# Notebook: a minibinder against a cystatin-B-like protein

The target is cystatin-B-like isoform X1 from *Mobula hypostoma*.

Target sequence: MEGQTGTEQIVGGLSSPKKANGDIQAIVELMSSACSVKPAVEKDMDMKLKEYDAKLYCTQVVAGTMYYIKIHIGPGDECIHVKIFIPLPNLGQDTCFGGTQKHKKLSDPIIGF

Starting design, the first baseline: GKITKIELYENAKEDEIIEKMKNIVESIEYDEDAFERIKKILEEKMEDVDAEISEDGKMLEILYKGYIFWFVAEDGEIRSMYVYKLKLNQ

A model of the two together, with the target as the first chain:
Amino acid sequence: MEGQTGTEQIVGGLSSPKKANGDIQAIVELMSSACSVKPAVEKDMDMKLKEYDAKLYCTQVVAGTMYYIKIHIGPGDECIHVKIFIPLPNLGQDTCFGGTQKHKKLSDPIIGF
Amino acid sequence: GKITKIELYENAKEDEIIEKMKNIVESIEYDEDAFERIKKILEEKMEDVDAEISEDGKMLEILYKGYIFWFVAEDGEIRSMYVYKLKLNQ
């Protein structure tokens, strides 16, 4: 059995998708000294986002919580998926933005990245 | 089970929501299925709550009313509660 080192990806470890609410919107709009989520998304997209409404999310609880969130951003059905890690606070780590998947439809499944 | 370690972050201060959540969790005797029972209770009794259990079963995460809670099981009991306040309407 081959072990993988250097890439610790947990396939199929995500929760079922759930409808985003005000708490999830607050997460995609987090502003802290170490991480400002919407500006980081905009930098990664190389554009400003006028529509930015969280729709669905999945979570993975791992020494904190990894959030994978579908955000509606454009005309019609255009979404992105963003990854945000909120670490267990006692670890001395900051919330971090982990990347964006572009060109998603509202109907596309959220898959861990 | 008695929670003996409570850490509040992001200007979180003890309030009725935090106390309510702590009391619910402390009311459940710990065993290997305790977090599943807590998750079910929360989902039955609260609106707009999200509860998930870590893959190793030793942590329960709850997203509720502008807070993220983590409850951590150690040494056969739920010992720690960590609370992160999201910046929501007060």

All structures and all binding outcomes below are computed; none has been measured.

## Strand 3, beside the target's D23

Predicted binding of the binder after Y64G is better than that of the baseline. Y64 sits in the binder's strand 3, where its side chain makes only slight contact with the target's D23, and G64 touches D23 just as lightly. The other changes are in strand 2: the backbone of A51 gains a hydrogen bond to the target's K18, while D50 loses its salt bridge with K18 and its packing against the target's Y57. These contacts point both ways and don't settle the reason. One inference is that a large aromatic ring was doing little here, so losing it costs little. Y64G is carried forward as the new baseline.

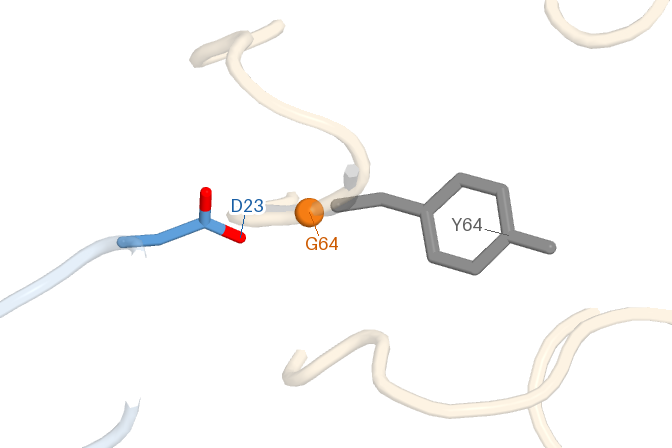
Close-up of Y64G with the target's D23; the old side chain is gray, the new one orange and the target's residues blue. Dashes in these pictures mark polar contacts in a single prediction; the discussion ignores those that don't recur across predictions.

## Strand 1 and the loop after strand 3

Checked in silico, E7R + G66S looks like a binder downgrade. E7, in strand 1, packs against the target's N90; R7 makes only loose contact with P89 and N90. G66, in the loop after strand 3, gives a backbone hydrogen bond to the target's D23, and S66 keeps it, as a bond made by the backbone can survive a change of side chain. The weaker contact at position 7 may contribute to the predicted loss, but the two replacements are not tested apart. The baseline stays as it was.

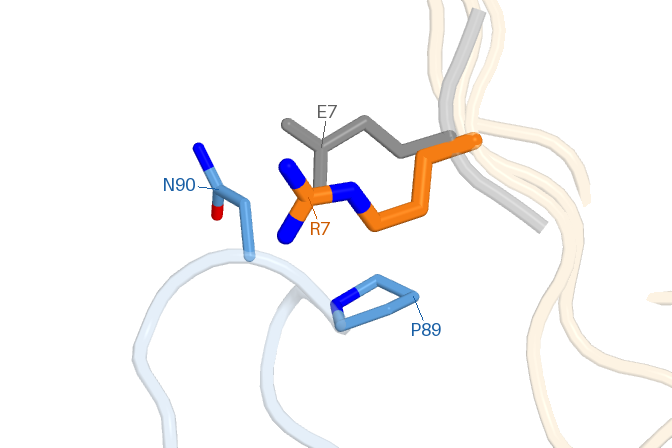
Close-up of E7R with the target's P89 and N90.

## Strands 4 and 5, facing I86 and P89

What is modeled in this case is V72E + Y84I, and the pair appears to enhance binding to the target. V72, in strand 4, has no steady contact with the target, and neither does E72. Y84, in strand 5, packs against the target's I86 and hydrogen-bonds to T95. I84 gives up both and packs against P89 instead. Nearby, Y82 loses its hydrogen bond to N90. Isoleucine is smaller than tyrosine and purely greasy, which plausibly suits a proline surface, though the contact list alone would not foretell a gain and neither replacement is isolated. Both are carried into the new baseline.

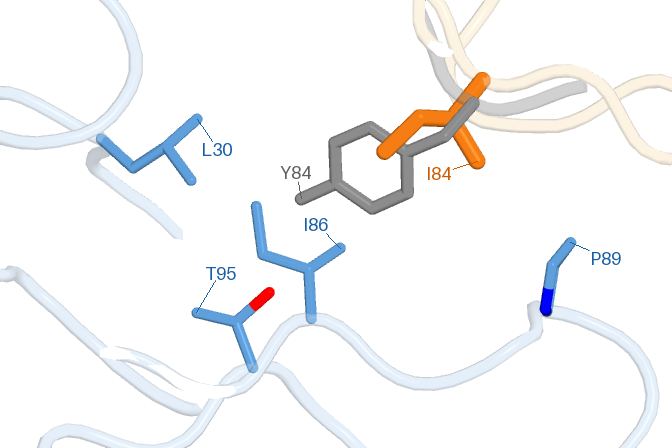
Close-up of Y84I with the target's L30, I86, P89 and T95.

I68P + I84L, applied to this binder, is predicted to yield a much looser binder of the target. In the baseline, I68 in strand 4 packs against the target's Y67 and I86, and I84 in strand 5 packs against P89. With both replaced, the model finds no dependable placement for the binder, so there are no new contacts to read. Proline is a likely source of trouble, since it lacks the backbone N–H that strands use for pairing, but it is not tested without I84L. The baseline is unchanged.

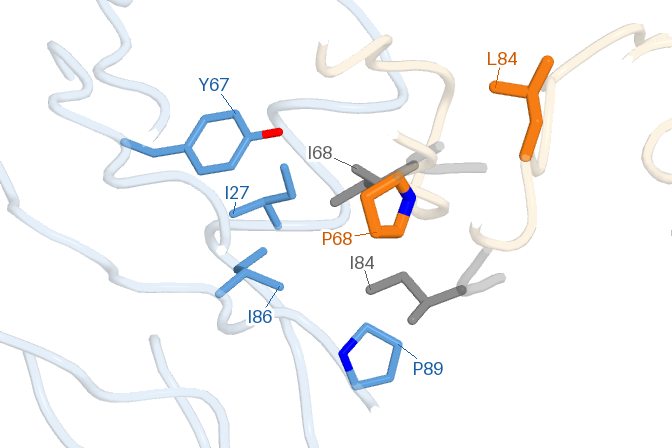
Close-up of I68P and I84L, laid onto the earlier design's pose, with the target's I27, Y67, I86 and P89.

## Strand 3, from M59 to L63

If M59L is made, the binder is expected to bind the target about equally well. M59 lies in strand 3 and packs against the target's V61 and L88; L59 packs against the same two residues. Y82, in strand 5, also regains a hydrogen bond to the target's N90, with no visible benefit in the prediction. Methionine and leucine are both greasy and similar in size, which would explain why this patch accepts either. The baseline keeps M59.

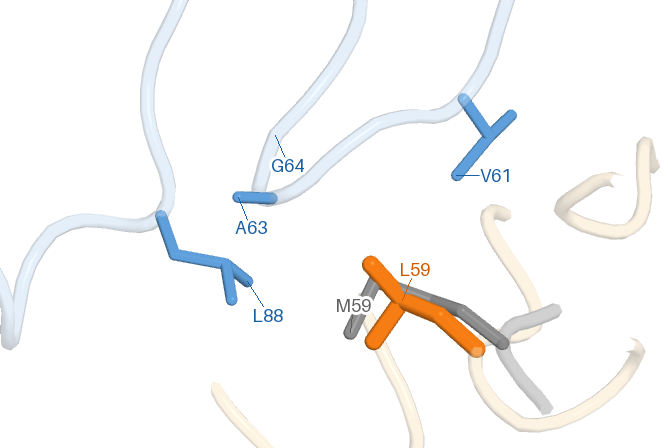
Close-up of M59L with the target's V61, A63, G64 and L88.

The L63R variant's affinity for the target is estimated to be far lower than that of the baseline. L63, also in strand 3, packs against the target's D23, I24 and Y57. R63 still packs against all three, adds Y67, and gains hydrogen bonds to Y57 and Y67, yet it also brings its positive charge close to the target's K18. Elsewhere, E61 gains a hydrogen bond to T65 and I68 loses its packing on Y67. More contacts do not mean a better prediction here; the likely cost is placing a charge where a greasy side chain had been. L63 stays in the baseline.

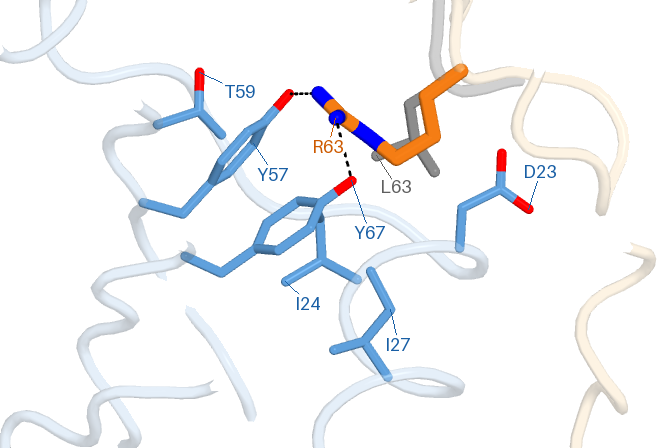
Close-up of L63R with the target's D23, I24, I27, Y57, T59 and Y67.

## Strand 2 at K18, and strand 5 away from the target

Binding of the binder after E52Q is predicted to be worse than that of the baseline. E52, in strand 2, packs against the target's S15 and V61 and forms a salt bridge with K18. Q52 keeps the packing but loses the salt bridge, because glutamine is nearly the same size as glutamate but carries no charge. D50, close by in the same strand, picks up a salt bridge with K18, which does not appear to make up the difference. The baseline keeps E52.

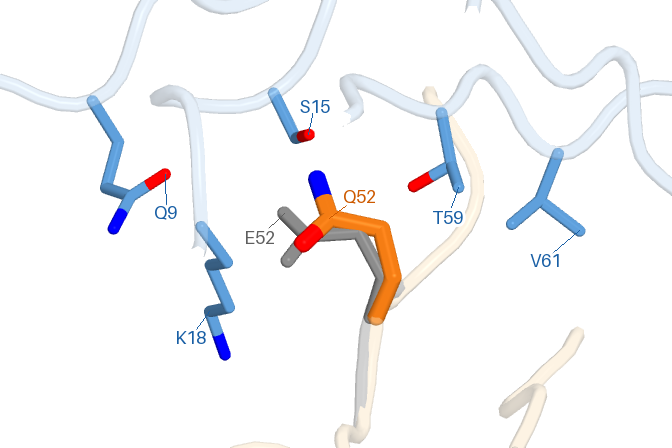
Close-up of E52Q with the target's Q9, S15, K18, T59 and V61.

Checked in silico, R79K looks like a wash. Residue 79 is in strand 5, and neither the arginine nor the lysine has a steady contact with the target. Both side chains are long and positively charged, so the replacement changes little in character, and it does so at a place the target hardly senses. The baseline keeps R79.

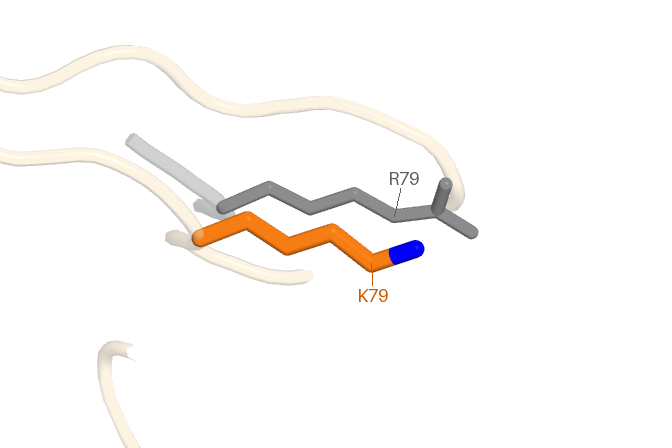
Close-up of R79K, with no target residue close enough to be drawn.

## E61, G64 and W70 at the center

What is modeled in this case is E61K + G64M, and the combination appears to impair binding to the target severely. E61, in strand 3, packs against the target's V61 and T65 and hydrogen-bonds to Y67. G64, in the same strand, makes slight contact with D23. With K61 and M64 in place, no reliable bound arrangement emerges, so their contacts cannot be described. One replacement reverses a charge and the other puts a bulky side chain where there was none; either could be harmful, and this design cannot say which. Neither is kept.

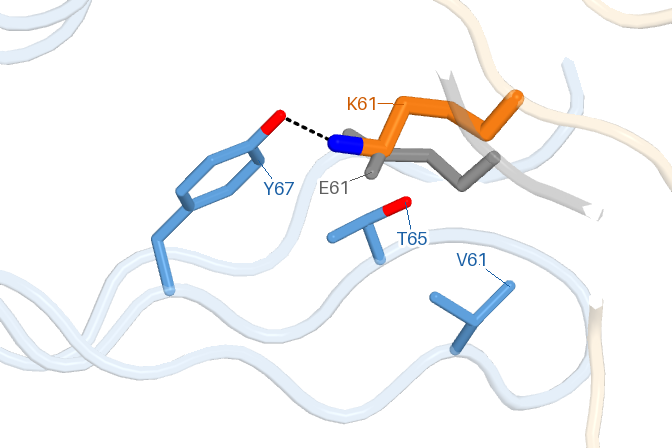
Close-up of E61K with the target's V61, T65 and Y67.

W70L, applied to this binder, is predicted to yield a far looser binder of the target. W70, in strand 4, packs against the target's G64, I86, L88 and P89 and hydrogen-bonds to T65. With L70, the model no longer settles on a confident bound position. Leucine is greasy too, but it is smaller, has no aromatic ring, and its side chain cannot form a hydrogen bond. As this is a single replacement, the predicted loss belongs to position 70. The baseline keeps W70.

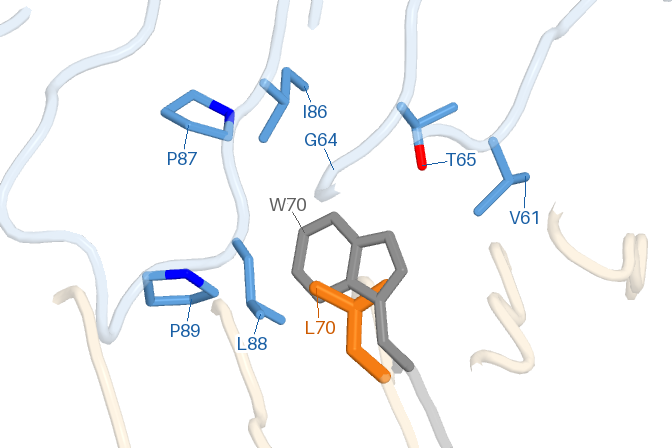
Close-up of W70L with the target's V61, G64, T65, I86, P87, L88 and P89.

## Strand 2 and strand 5 together

If E52Q + Y82W is made, the binder is expected to bind the target worse. Q52 packs only against the target's V61, losing E52's contact with S15 and its salt bridge with K18. In strand 5, W82 packs against L88, P89 and N90, just as Y82 does. D50 gains a salt bridge with K18 and E61 a hydrogen bond to T65, while the backbone of A51 loses its hydrogen bond to K18. E52Q is also predicted to be worse alone, so the lost charge at position 52 is a reasonable suspect; the effect of W82 by itself remains unknown. The baseline is unchanged.

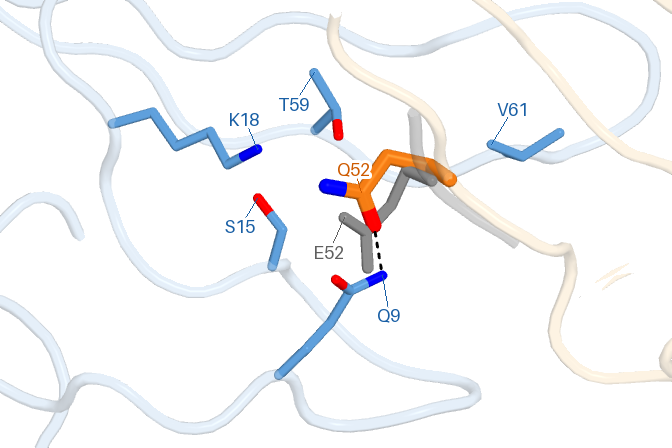
Close-up of E52Q with the target's Q9, S15, K18, T59 and V61.

## Strands 3 and 4 with the C-terminal loop

The G64E + W70Q + N89D variant's affinity for the target is estimated to be far lower than that of the baseline. G64 lightly touches the target's D23, W70 covers G64, I86, L88 and P89 and hydrogen-bonds to T65, and N89, in the C-terminal loop, brushes E29. The modelled complex loses any trustworthy arrangement once all three are replaced. Glutamine cannot supply tryptophan's broad aromatic surface, while E64 and D89 add negative charge near the target's acidic D23 and E29. Any of these could matter, and the design does not separate them. None is carried forward.

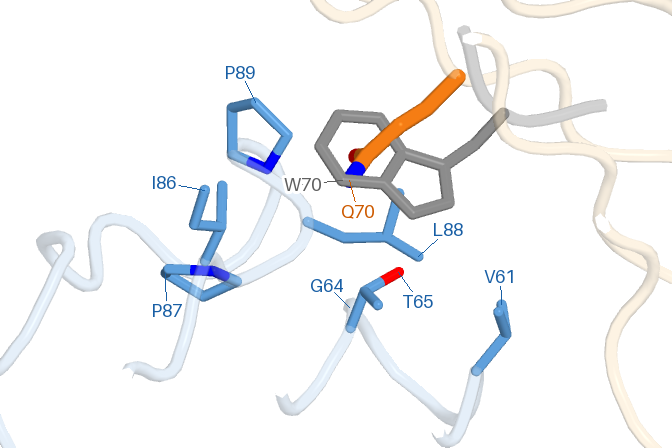
Close-up of W70Q with the target's V61, G64, T65, I86, P87, L88 and P89.

Binding of the binder after G64N is predicted to be worse than that of the baseline. N64 touches the target's D23 as lightly as G64 does, so the direct contact explains nothing. Around it, Y9 gains packing against N90, K39 in helix 2 comes close to the like-charged K18, and L63 loses its packing on Y57. Position 64 may simply have little room for a side chain, an inference that also fits the predicted gain when Y64 became glycine. G64 stays.

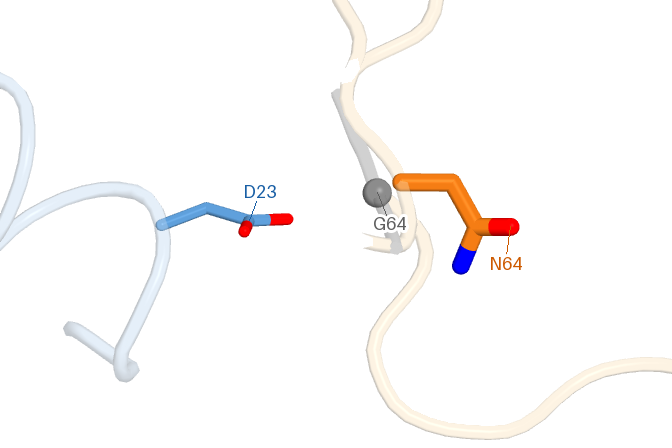
Close-up of G64N with the target's D23.

Checked in silico, E61A looks like a wash. E61 packs against the target's V61 and T65 and hydrogen-bonds to Y67; A61 keeps only the packing on V61. In strand 2, D50 gains a salt bridge with K18 and packing on Y57, but the backbone of A51 loses its hydrogen bond to K18, and L63 no longer packs on Y57. Alanine is too small and nonpolar to replace glutamate's contacts, so the level result suggests that those contacts add little overall or that the shifts nearby offset their loss. The baseline keeps E61.

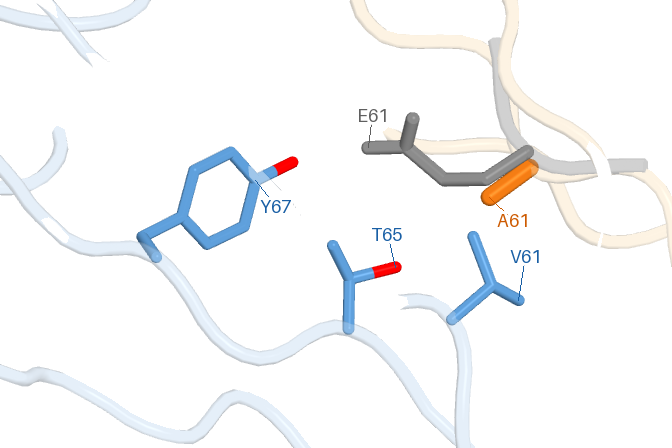
Close-up of E61A with the target's V61, T65 and Y67.

## Helix 2, strand 2 and the C-terminal loop

What is modeled in this case is L42I + I53V + K87P, and the trio appears to enhance binding to the target. L42, in helix 2, has no steady contact with the target, nor does I42. I53, in strand 2, and K87, in the C-terminal loop, lightly touch the target's V61 and A26, as do V53 and P87. The one listed gain is a hydrogen bond from Y82 to N90. That bond also appears with M59L, where the prediction stays level, so it is a thin explanation. The contacts leave the improvement largely unexplained, and no replacement can be singled out. All three join the new baseline.

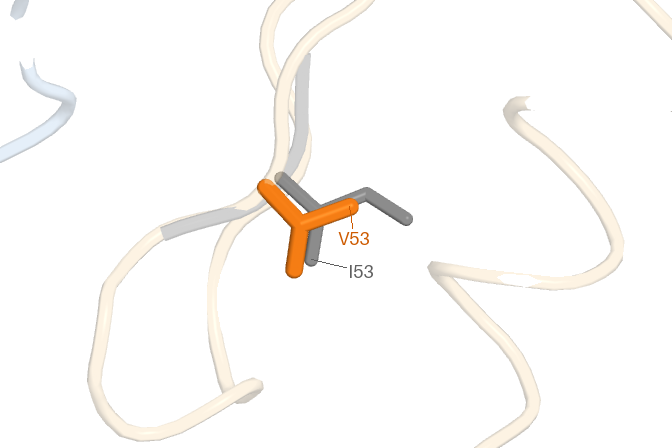
Close-up of I53V, with no target residue close enough to be drawn.

## Strand 1 with the center

Y9D + E61Q + W70Y, applied to this binder, is predicted to yield a looser binder of the target. Y9, in strand 1, packs against the target's P89 and N90, whereas D9 has no steady contact. Q61 keeps the packing on V61 and the hydrogen bond to Y67 but loses T65. Y70 still packs against G64 and L88 and hydrogen-bonds to T65, including its backbone, but it no longer reaches I86 or P89. Y82 also loses its hydrogen bond to N90. The shared theme is less aromatic surface against P89, though the three replacements are not separated. The baseline stays.

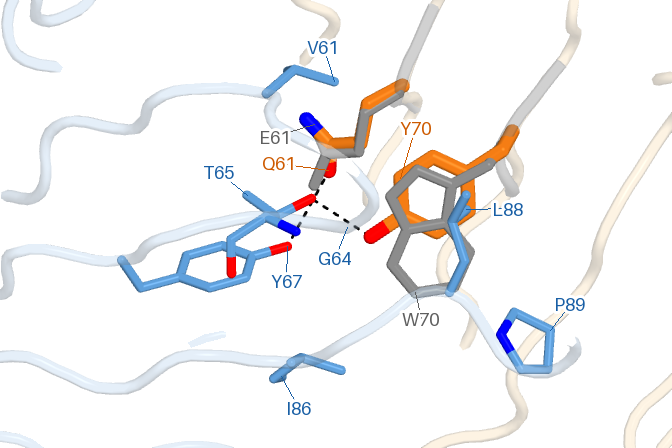
Close-up of W70Y and E61Q with the target's V61, G64, T65, Y67, I86, L88 and P89.

## Strands 2 and 5, then strand 3

If E52L + Y82R is made, the binder is expected to bind the target much worse. E52 packs against the target's S15 and V61 and pairs with K18; Y82 packs against L88, P89 and N90 and hydrogen-bonds to N90. With both replaced, the predicted complex has no placement worth trusting. Leucine cannot answer the charge on K18, and arginine trades an aromatic ring for a charged chain, so both are plausible causes, but their shares are unknown. The baseline keeps E52 and Y82.

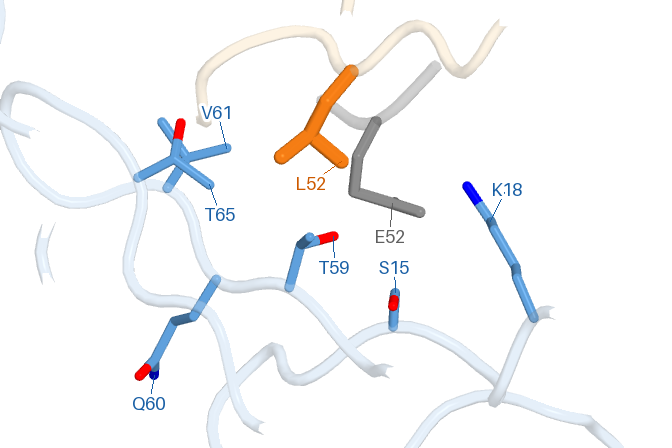
Close-up of E52L with the target's S15, K18, T59, Q60, V61 and T65.

The L63E variant's affinity for the target is estimated to be far lower than that of the baseline. L63 packs against the target's D23, I24 and Y57, and with E63 the model offers no confident pose to compare. Glutamate is charged where leucine is greasy, and it would bring a negative charge toward the acidic D23. Since L63R, of opposite charge, also fares far worse, the simplest inference is that this position does not suit a charge of either sign. L63 stays.

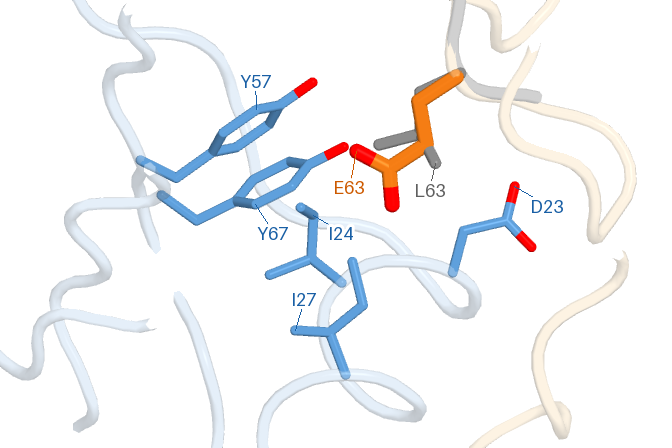
Close-up of L63E, laid onto the earlier design's pose, with the target's D23, I24, I27, Y57 and Y67.

## The best design

The best design carries Y64G, V72E, Y84I, L42I, I53V and K87P, and it is predicted to bind far better than the starting design.

Best design: GKITKIELYENAKEDEIIEKMKNIVESIEYDEDAFERIKKIIEEKMEDVDAEVSEDGKMLEILGKGYIFWFEAEDGEIRSMYVIKLPLNQ

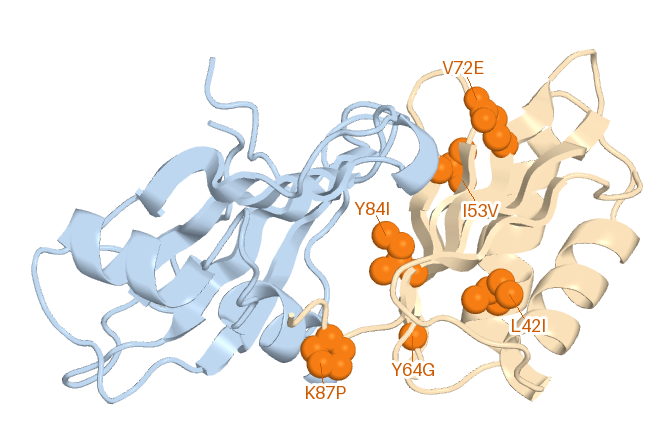
The whole final complex, with the target pale blue, the binder pale orange, and the side chains that differ from the start shown as orange spheres.

## What this target wants from a binder

The predictions favor a greasy center with a negative charge at its edge. Position 63 calls for a greasy side chain such as leucine against the target's D23, I24 and Y57; arginine and glutamate each fare far worse there. Position 70 favors tryptophan, which covers G64, I86, L88 and P89 and bonds to T65. Leucine alone is far worse, and glutamine and tyrosine appear only in losing combinations. Position 59 accepts methionine or leucine against V61 and L88.

At the edge, the target's K18 favors glutamate at position 52, since neutral glutamine is predicted to be worse even when D50 takes up a salt bridge. Position 61 is more forgiving: alanine holds level, while lysine and glutamine are seen only alongside other changes.

Glycine is the best residue tried at position 64. Tyrosine and asparagine are each predicted to be worse, and methionine and glutamate occur only in combinations that fail badly.

Around P89 and N90, the best design uses tyrosine at 9 and 82 and isoleucine at 84, but every test at those positions came with other changes, so the preference is tentative. The same doubt covers proline at 68, which is best avoided in a strand on general grounds. The backbone hydrogen bonds from K65 and G66 to D23, and from A51 to K18, also belong to the predicted interface, so the strand and loop shapes that present them are worth preserving.

Last, contact counts alone are a poor guide: L63R gains contacts and is predicted to fare far worse, while L42I + I53V + K87P hardly alters them and is predicted to do better.